Editing a nanobody against the transcriptional repressor TraM

The target was TraM, a transcriptional repressor from Aminobacter, and the sequence used may represent one domain of the protein.

Target sequence: MPDDEKGYVQPEHKLVLRPIVGLTENLPKSDLEQITIQAIKTHRRLRDLAEARQDEWHAIEAGDPSAKAARSAHIVYVTAMIGMHAQQTVLSTLLDVLGYIPSVPGD

The site combined helices and loops. Its helical part included Lys29, His43 and residues from Gln88 to Leu98, while loops supplied Lys14, Glu25 to Pro28, and Gly99 to Ile101.

Starting nanobody: QVQLQESGGGLVQPGGSLRLSCAASGSGFSSYSMGWYRQPPGKQREWVATITSGGRILYADSVKGRFAISRDNAKNTVYLQMNDLKPEDTAVYYCNAVRGMSQSWGQGTQVTVSS

Here is the predicted structure of the unmutated complex.
């Protein structure tokens, strides 16, 4: 019989990083929380960086839309977005292992 | 996206038991980590228990040994068996579903432990 849980789940194309699951699934809750909280903070920093790179790219394009300068700024933005999305996949995997979204100190 | 509806709350005497249920609708229930939170009167919502999609079970220290979480993926339902209830367990209990960075909440069911 097909496994409905395996064959039908369309979680908006979510990725699960199996090596990270293996590293973390047997950790005590407090240790996994600590790792996950750091990943949340990293995600916030990378998101803020990507936003800053987008603003820089749009400012250059608006001021002097030369193909070279605007193209270089666009590449920098895309690179920041790639880093943010890669780390977001790590965070999503950690949250799946932990099972809840922990409170972040200082929030 | 999953939608959640809790049931099974009510008034119970100290030492009594209740079983909460949370029915999920929508697709992909088995891929969610399911949990219970509670909000005591005048206090912030606090985590109570989790059962992950992989079957790992976690409890807050205040309920260990008294509460048991379970899930039935065929019925798209998560349960919270609450035994040896105390007045401090009085709260609105919320079902929670987590998948990655996304989460969904139910509307809550009132549990009151009073003589």
């Amino acid at each position: 019989m097909p496994d409905d849980e395996k064959g039908y789940v369309q979680p908006e194309h979510k990725l699960v990083l199996r090596p990270i699951v293996g590293l973390t699934e047997n950790l005590p809750k407090s240790d996994l929380e600590q790792i996950t909280i750091q990943a949340i903070k990293t995600h916030r920093r990378l998101r803020d960086l990507a936003e800053a790179r987008q603003d820089e790219w749009h400012a250059i394009e608006a001021g002097d839309p030369s193909a070279k300068a605007a193209r270089s700024a666009h590449i920098v933005y895309v690179t920041a977005m790639i880093g943010m999305h890669a780390q977001q996949t790590v965070l999503s995997t950690l949250l799946d292992v932990l099972g809840y979204i922990p409170s972040v100190p200082g929030d | 996206q999953v939608q959640l509806q809790e049931s099974g709350g009510g008034l119970v005497q100290p030492g009594g038991s209740l079983r909460l249920s949370c029915a999920a609708s929508g697709s992909g229930f088995s891929s969610y980590s399911m949990g219970w939170y509670r909000q005591p009167p005048g206090k912030q919502r606090e985590w109570v228990a989790t059962i992950t999609s992989g079957g790992r079970i976690l409890y807050a220290d205040s309920v260990k040994g008294r509460f048991a979480i379970s899930r039935d993926n065929a019925k798209n339902t998560v349960y919270l068996q609450m035994n040896d209830l105390k007045p401090e367990d009085t709260a609105v209990y919320y079902c929670n579903a987590v998948r990655g960075m996304s989460q969904s909440w139910g509307q809550g069911t009132q549990v009151t432990v009073s003589s």

Residues are numbered sequentially along each chain, without an antibody numbering scheme, and CDR1 to CDR3 are the nanobody's binding loops. Every structure and outcome here was computed, and none was measured in a laboratory. Edits were always made to the binder, and each variant was compared with the working design, the best one so far. The starting nanobody could not be placed on TraM with confidence, so it had no dependable contacts.

The first variant carried Arg99Phe, exchanging a positive CDR3 side chain for an aromatic ring. The result was a predicted loss. The placement stayed uncertain, leaving no contacts to explain it.

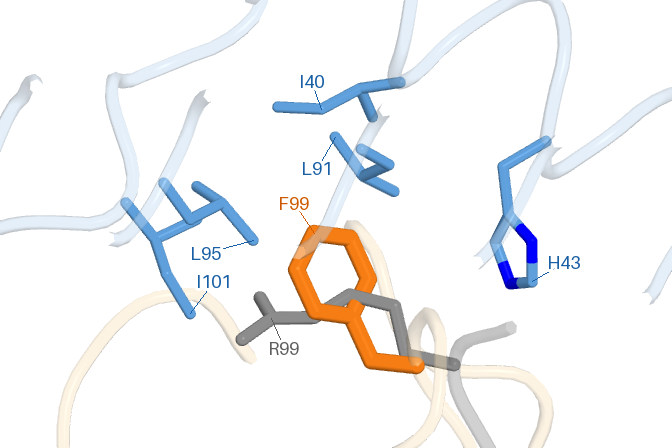
Arg99Phe near target His43, Leu91 and Leu95, with the old binder overlaid on the new pose; in close-ups, old side chains are gray, new ones orange and target residues blue. In every panel, a dashed line is a polar contact in that particular model; the text counts only contacts that most of the models share.

Next came Gly100Arg, which put a long, charged side chain at a CDR3 position that had none. This too brought a predicted loss. Glycine permits backbone shapes that other residues resist, but without a reliable pose the cause remained open.

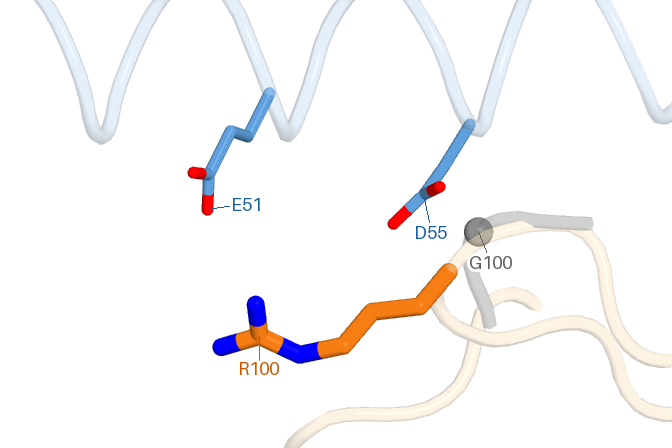
Gly100Arg near target Glu51 and Asp55, with the old binder overlaid on the new pose.

Arg56Tyr in CDR2 was paired with Met101Glu in CDR3, where neither old residue had a known partner. A predicted loss followed. The pair made the binder more negative, though the unresolved pose offered no way to connect that to the result.

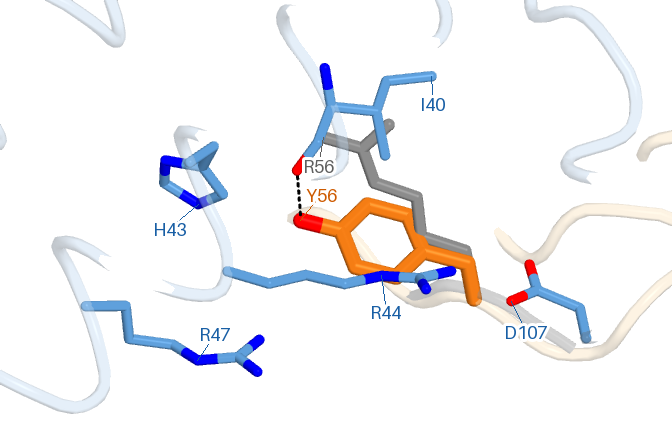
Arg56Tyr near target His43, Arg44 and Arg47, with the old binder overlaid on the new pose.

Ser31Arg in CDR1 and Ser102Arg in CDR3 replaced small polar residues, again without established contacts. Together they gave a predicted gain and became part of the working design. The nanobody now had a credible pose, in which its Arg31 formed a salt bridge with target Glu12, while its Arg102 had no consistent partner. The charge pairing may have helped settle the binder, but neither edit was tested alone.

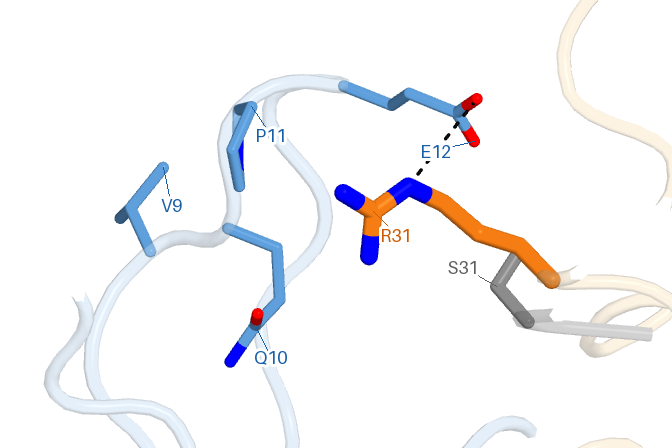
Ser31Arg beside target Gln10, Pro11 and Glu12.

The following variant combined Arg31Ser with Arg99Leu. Both binder arginines had formed salt bridges with target Glu12, and Arg99 had also rested against target Lys14. The predicted loss was large, and the pose became unreliable. Neither serine nor leucine can pair with a carboxylate by charge, so the binder probably lost its hold on Glu12.

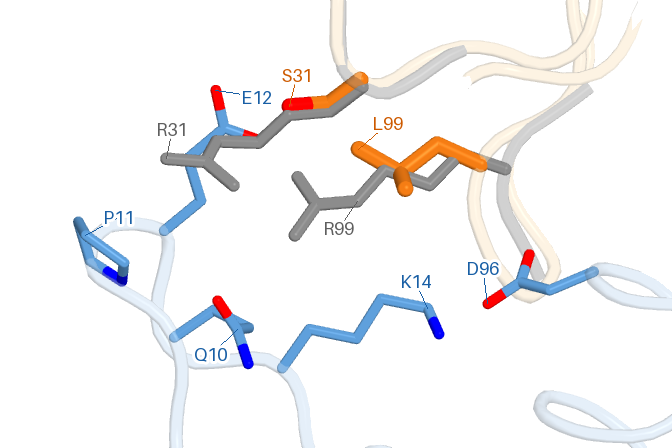
Arg99Leu and Arg31Ser near target Glu12 and Lys14, overlaid on the earlier pose.

Arg31Ser was then joined by Thr50Lys in CDR2. Binder Arg31 had paired with target Glu12, and binder Thr50 had lain against target Gly99. This produced a large predicted loss, with no dependable placement. Besides the missing salt bridge, a long, charged lysine may have fitted poorly where threonine approached the target backbone.

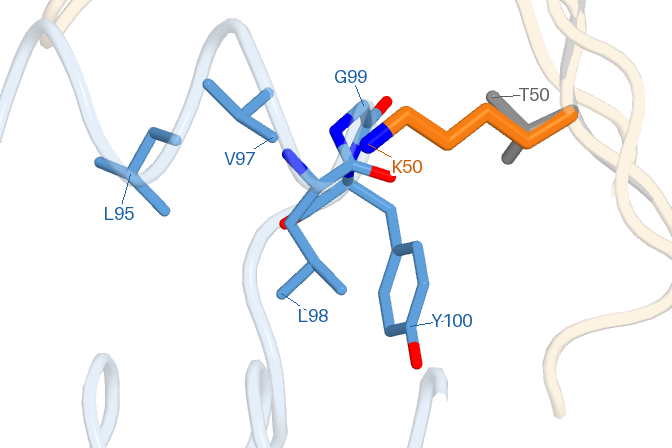
Thr50Lys near target Leu98, Gly99 and Tyr100, overlaid on the earlier pose.

Gly28Asp and Ser33Asp added negative charge to CDR1. Binder Gly28 had made no lasting contact, whereas binder Ser33 had sat against target Gly99. The outcome was a large predicted loss, and the binder could no longer be placed. An aspartate at position 33 might have been crowded, or repelled by nearby target Asp96, although the edit at 28 could also have contributed.

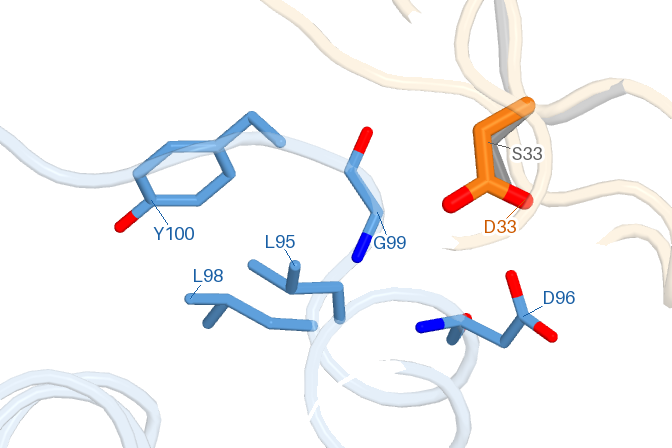
Ser33Asp near target Asp96 and Gly99, overlaid on the earlier pose.

Leu58Phe enlarged a CDR2 side chain that had only grazed target Leu98. It delivered a large predicted gain and was carried forward. The new ring packed against target Lys29 and Leu98, and binder Val98 picked up a contact with target Gly99. Lysine has a hydrocarbon stem beneath its charged tip, and together with leucine it can offer a nonpolar surface. Phenylalanine probably covered that surface more fully than the smaller residue had.

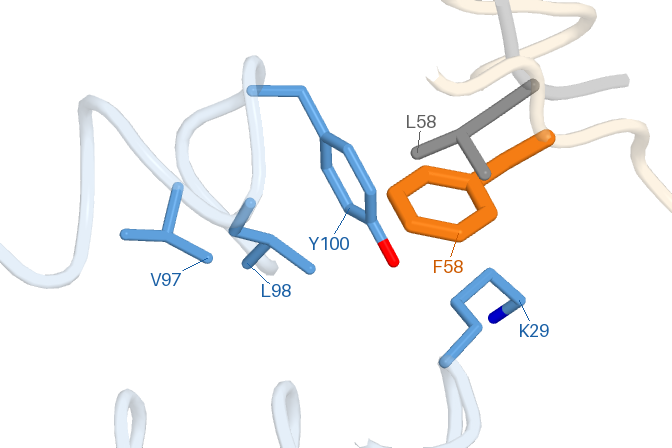
Leu58Phe beside target Lys29, Leu98 and Tyr100.

Thr52Asn altered a CDR2 residue that had brushed target Asp96, Val97, Leu98 and Gly99. The prediction was essentially unchanged, so threonine stayed. The asparagine made a hydrogen bond to the backbone of target Val97. Such a bond replaces bonds that both groups could make with water, which may be why it brought no net benefit.

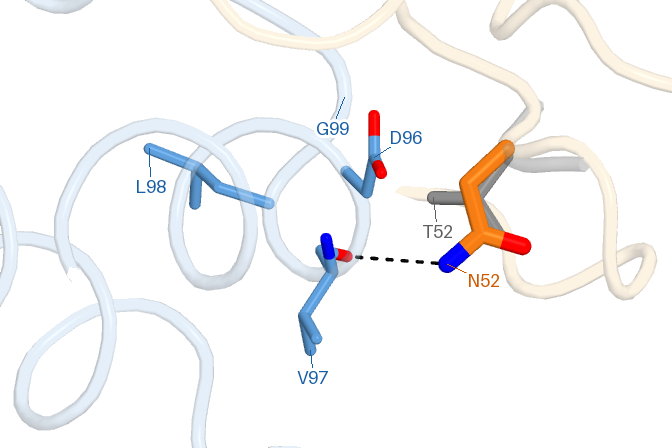
Thr52Asn beside target Asp96 to Gly99.

Thr52Val was combined with Gly100Asp. Binder Thr52 had lightly touched the same target stretch, and the backbone of binder Gly100 had hydrogen-bonded to target Asp96. A large predicted loss resulted, and the pose was no longer trustworthy. Placing one aspartate beside another plausibly caused repulsion, but the removal of threonine's hydroxyl could not be excluded as a cause.

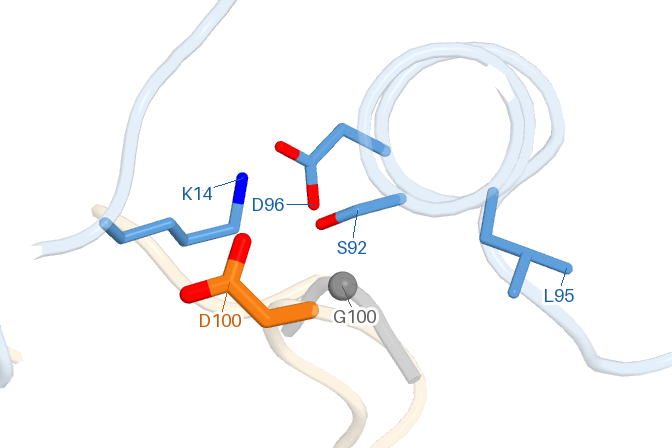
Gly100Asp near target Lys14, Ser92 and Asp96, overlaid on the earlier pose.

Thr50Ser and Arg56Phe both fell in CDR2. Binder Thr50 had packed against target Gly99, and binder Arg56 had hydrogen-bonded to the backbone of target Glu25 and Leu27. The pair caused a large predicted loss and left the placement in doubt. A phenylalanine side chain cannot donate hydrogen bonds to backbone carbonyls, and serine lacks threonine's methyl group, so both contacts may have suffered.

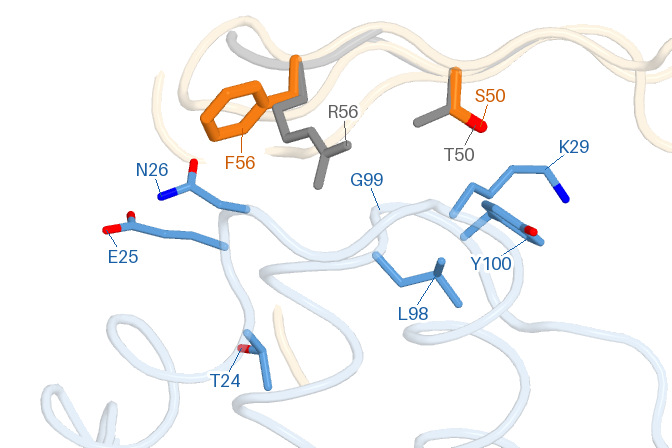
Arg56Phe and Thr50Ser near target Glu25, Asn26 and Gly99, overlaid on the earlier pose.

Another CDR2 pair was Gly54Ala and Phe58Leu. Binder Gly54 had no regular partner, while the binder's Phe58 ring had covered target Lys29 and Leu98. Here the predicted loss was large, and no firm pose remained. Giving up the ring probably explained much of it. However, an earlier design with Leu58 had held its pose, so alanine may also have strained the loop.

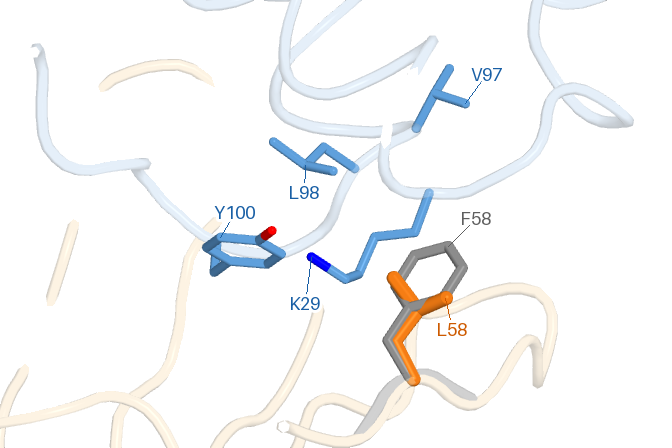
Phe58Leu near target Lys29 and Leu98, overlaid on the earlier pose.

Ser33Gly and Met34Leu changed neighboring CDR1 residues. Binder Ser33 had rested on target Gly99, and binder Met34 had made no consistent contact. The variant showed a predicted gain, and both edits entered the working design. Each new residue only skimmed target Gly99, but binder Val98 now also packed against target Tyr100 and Ile101. Removing the serine side chain may have let the target loop sit closer, or leucine may have adjusted the support beneath the binder's loops. The two effects were not separated.

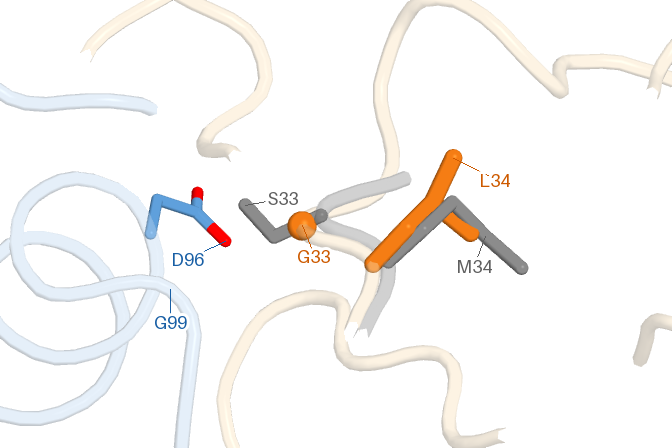
Ser33Gly and Met34Leu beside target Asp96 and Gly99.

Arg31Ser was then paired with Phe58Lys. By this stage binder Arg31 no longer held a steady contact, while binder Phe58 still lay against target Lys29 and Leu98. The combination gave a large predicted loss, without a reliable pose. Lysine removed the ring and brought positive charge toward target Lys29, a likely mismatch, though the edit at 31 may have added to it.

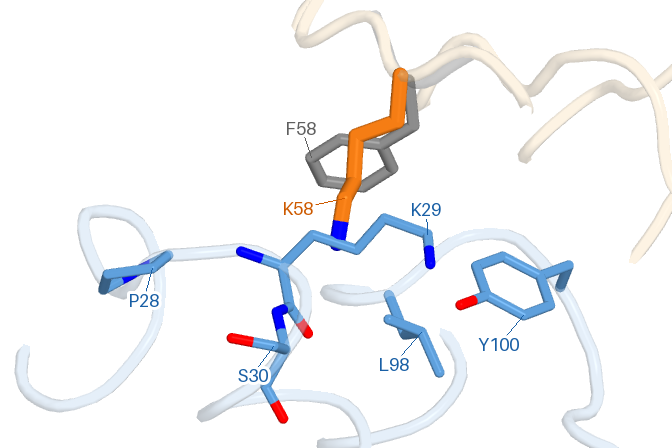
Phe58Lys near target Lys29 and Leu98, overlaid on the earlier pose.

Gly33Pro changed a CDR1 residue that had just reached target Gly99. On its own it caused a large predicted loss, and the pose became uncertain. Proline adds bulk, restricts the backbone and removes an amide hydrogen. Taken with the serine, aspartate and glycine designs, this suggested that position 33 suited a very small, adaptable residue.

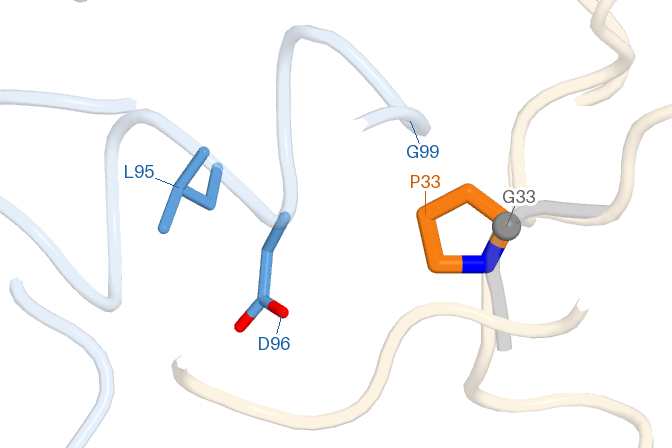
Gly33Pro near target Leu95, Asp96 and Gly99, overlaid on the earlier pose.

Ser53Tyr put a large ring in place of a CDR2 residue that had made glancing contact with target Asp96. There was no appreciable predicted change, and serine was retained. The tyrosine packed against Asp96, but binder Val98 lost its contact with target Gly99. Better packing in one place may have been offset in the other.

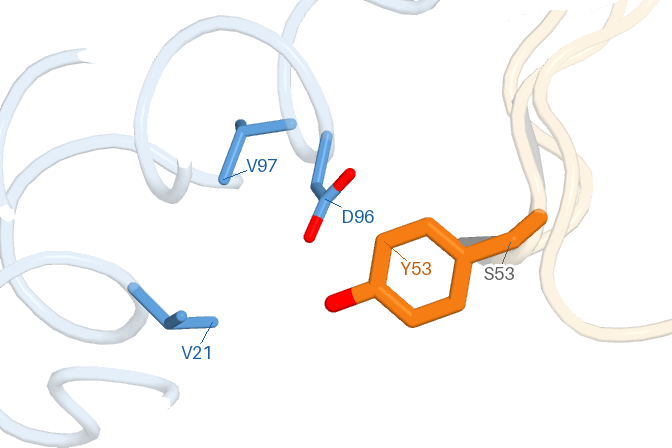
Ser53Tyr beside target Val21, Asp96 and Val97.

Arg56Phe was tried with Arg99Pro. Binder Arg56 had bonded to the backbone of target Glu25 and Leu27, and binder Arg99 had leaned on target Lys14. A large predicted loss came with an unresolved pose. The missing hydrogen bonds were again a plausible cause, and proline may also have distorted CDR3 just before the glycine that bonded to target Asp96.

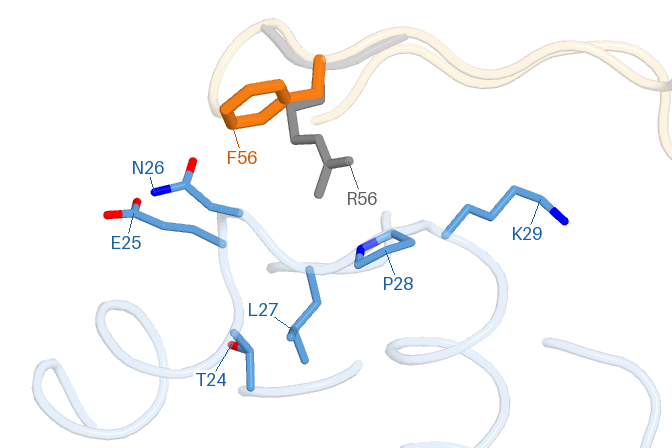
Arg56Phe near target Glu25, Asn26 and Leu27, overlaid on the earlier pose.

Gly100Arg was revisited, now in a design where the glycine's backbone hydrogen-bonded to target Asp96. It registered a predicted loss. Yet the arginine kept that bond, added a salt bridge to Asp96, packed against target Lys14 and Ser92, and hydrogen-bonded to the backbone of target Leu15. Binder Met101 also gained contact with target Ser92, while binder Arg99 lost its packing on Lys14. These contacts did not readily explain the outcome. Loop strain or the cost of ordering a long side chain may have outweighed them.

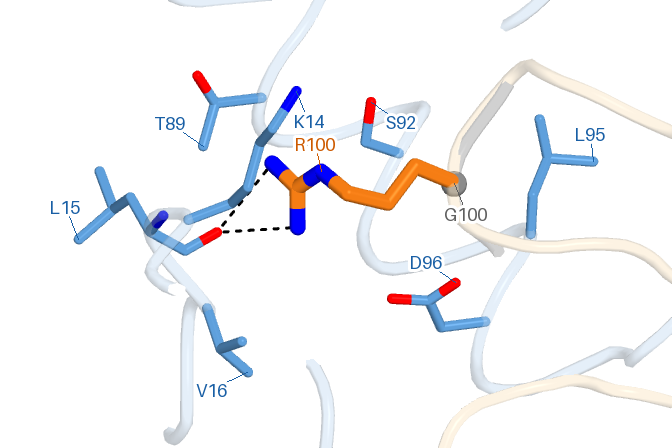
Gly100Arg beside target Lys14, Leu15, Ser92 and Asp96.

Arg31His was combined with Gly100Leu. Binder Arg31 had no persistent partner, and binder Gly100 had its backbone bond to target Asp96. The variant suffered a large predicted loss and could not be placed with confidence. Every replacement of Gly100 had fared worse, consistent with a need for glycine's flexibility, though histidine's share here was unknown.

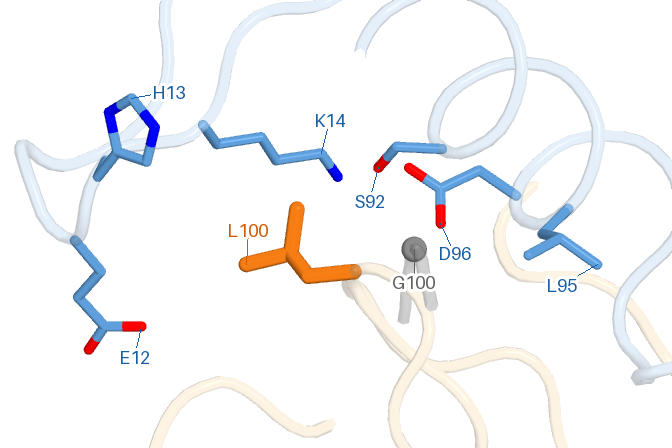
Gly100Leu near target Lys14, Leu95 and Asp96, overlaid on the earlier pose.

The best design overall carried Ser31Arg, Ser33Gly, Met34Leu, Leu58Phe and Ser102Arg. It showed a large predicted gain over the start and had a confidently modelled interface.

Final nanobody: QVQLQESGGGLVQPGGSLRLSCAASGSGFSRYGLGWYRQPPGKQREWVATITSGGRIFYADSVKGRFAISRDNAKNTVYLQMNDLKPEDTAVYYCNAVRGMRQSWGQGTQVTVSS

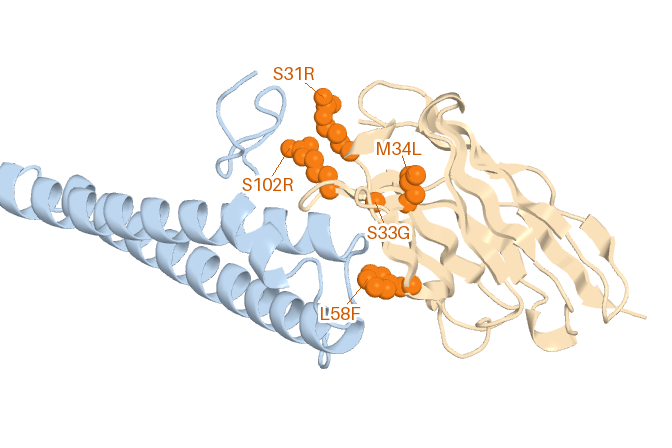
The final complex, with the target pale blue, the binder pale orange and side chains that differ from the start as orange spheres.

The predictions favored a binder that gathered around the target's Leu95 to Ile101 stretch and the surface near Lys29. An aromatic ring at binder position 58 was the best-supported preference, covering target Lys29 and Leu98, with framework Trp47 also against Lys29. Binder Thr50 met target Gly99 and Tyr100, Val98 lay along Gly99 to Ile101, and Gln103 packed on Ile101. Binder Met101 offered a flexible, nonpolar side chain to target His43, Gln88, Leu91 and Leu95, although it was never edited in isolation.

Around that packing, the predictions favored a hydrogen-bond donor such as arginine at binder position 56, facing the backbone of target Glu25 and Leu27, and the retention of binder Arg99 against target Lys14. They favored glycine at binder position 33, near target Gly99, and at 100, where the backbone bonded to target Asp96. Binder Arg31 also seemed worth keeping despite its lapsed salt bridge, since every variant that removed it fared much worse, though always alongside another edit.

The predictions disfavored proline at binder position 33 and arginine at 100. Less certainly, because those edits came in pairs, they disfavored acidic residues near target Asp96, lysine at binder 50 or 58, and phenylalanine at 56. Extra contacts from binder positions 52 and 53 brought no predicted benefit.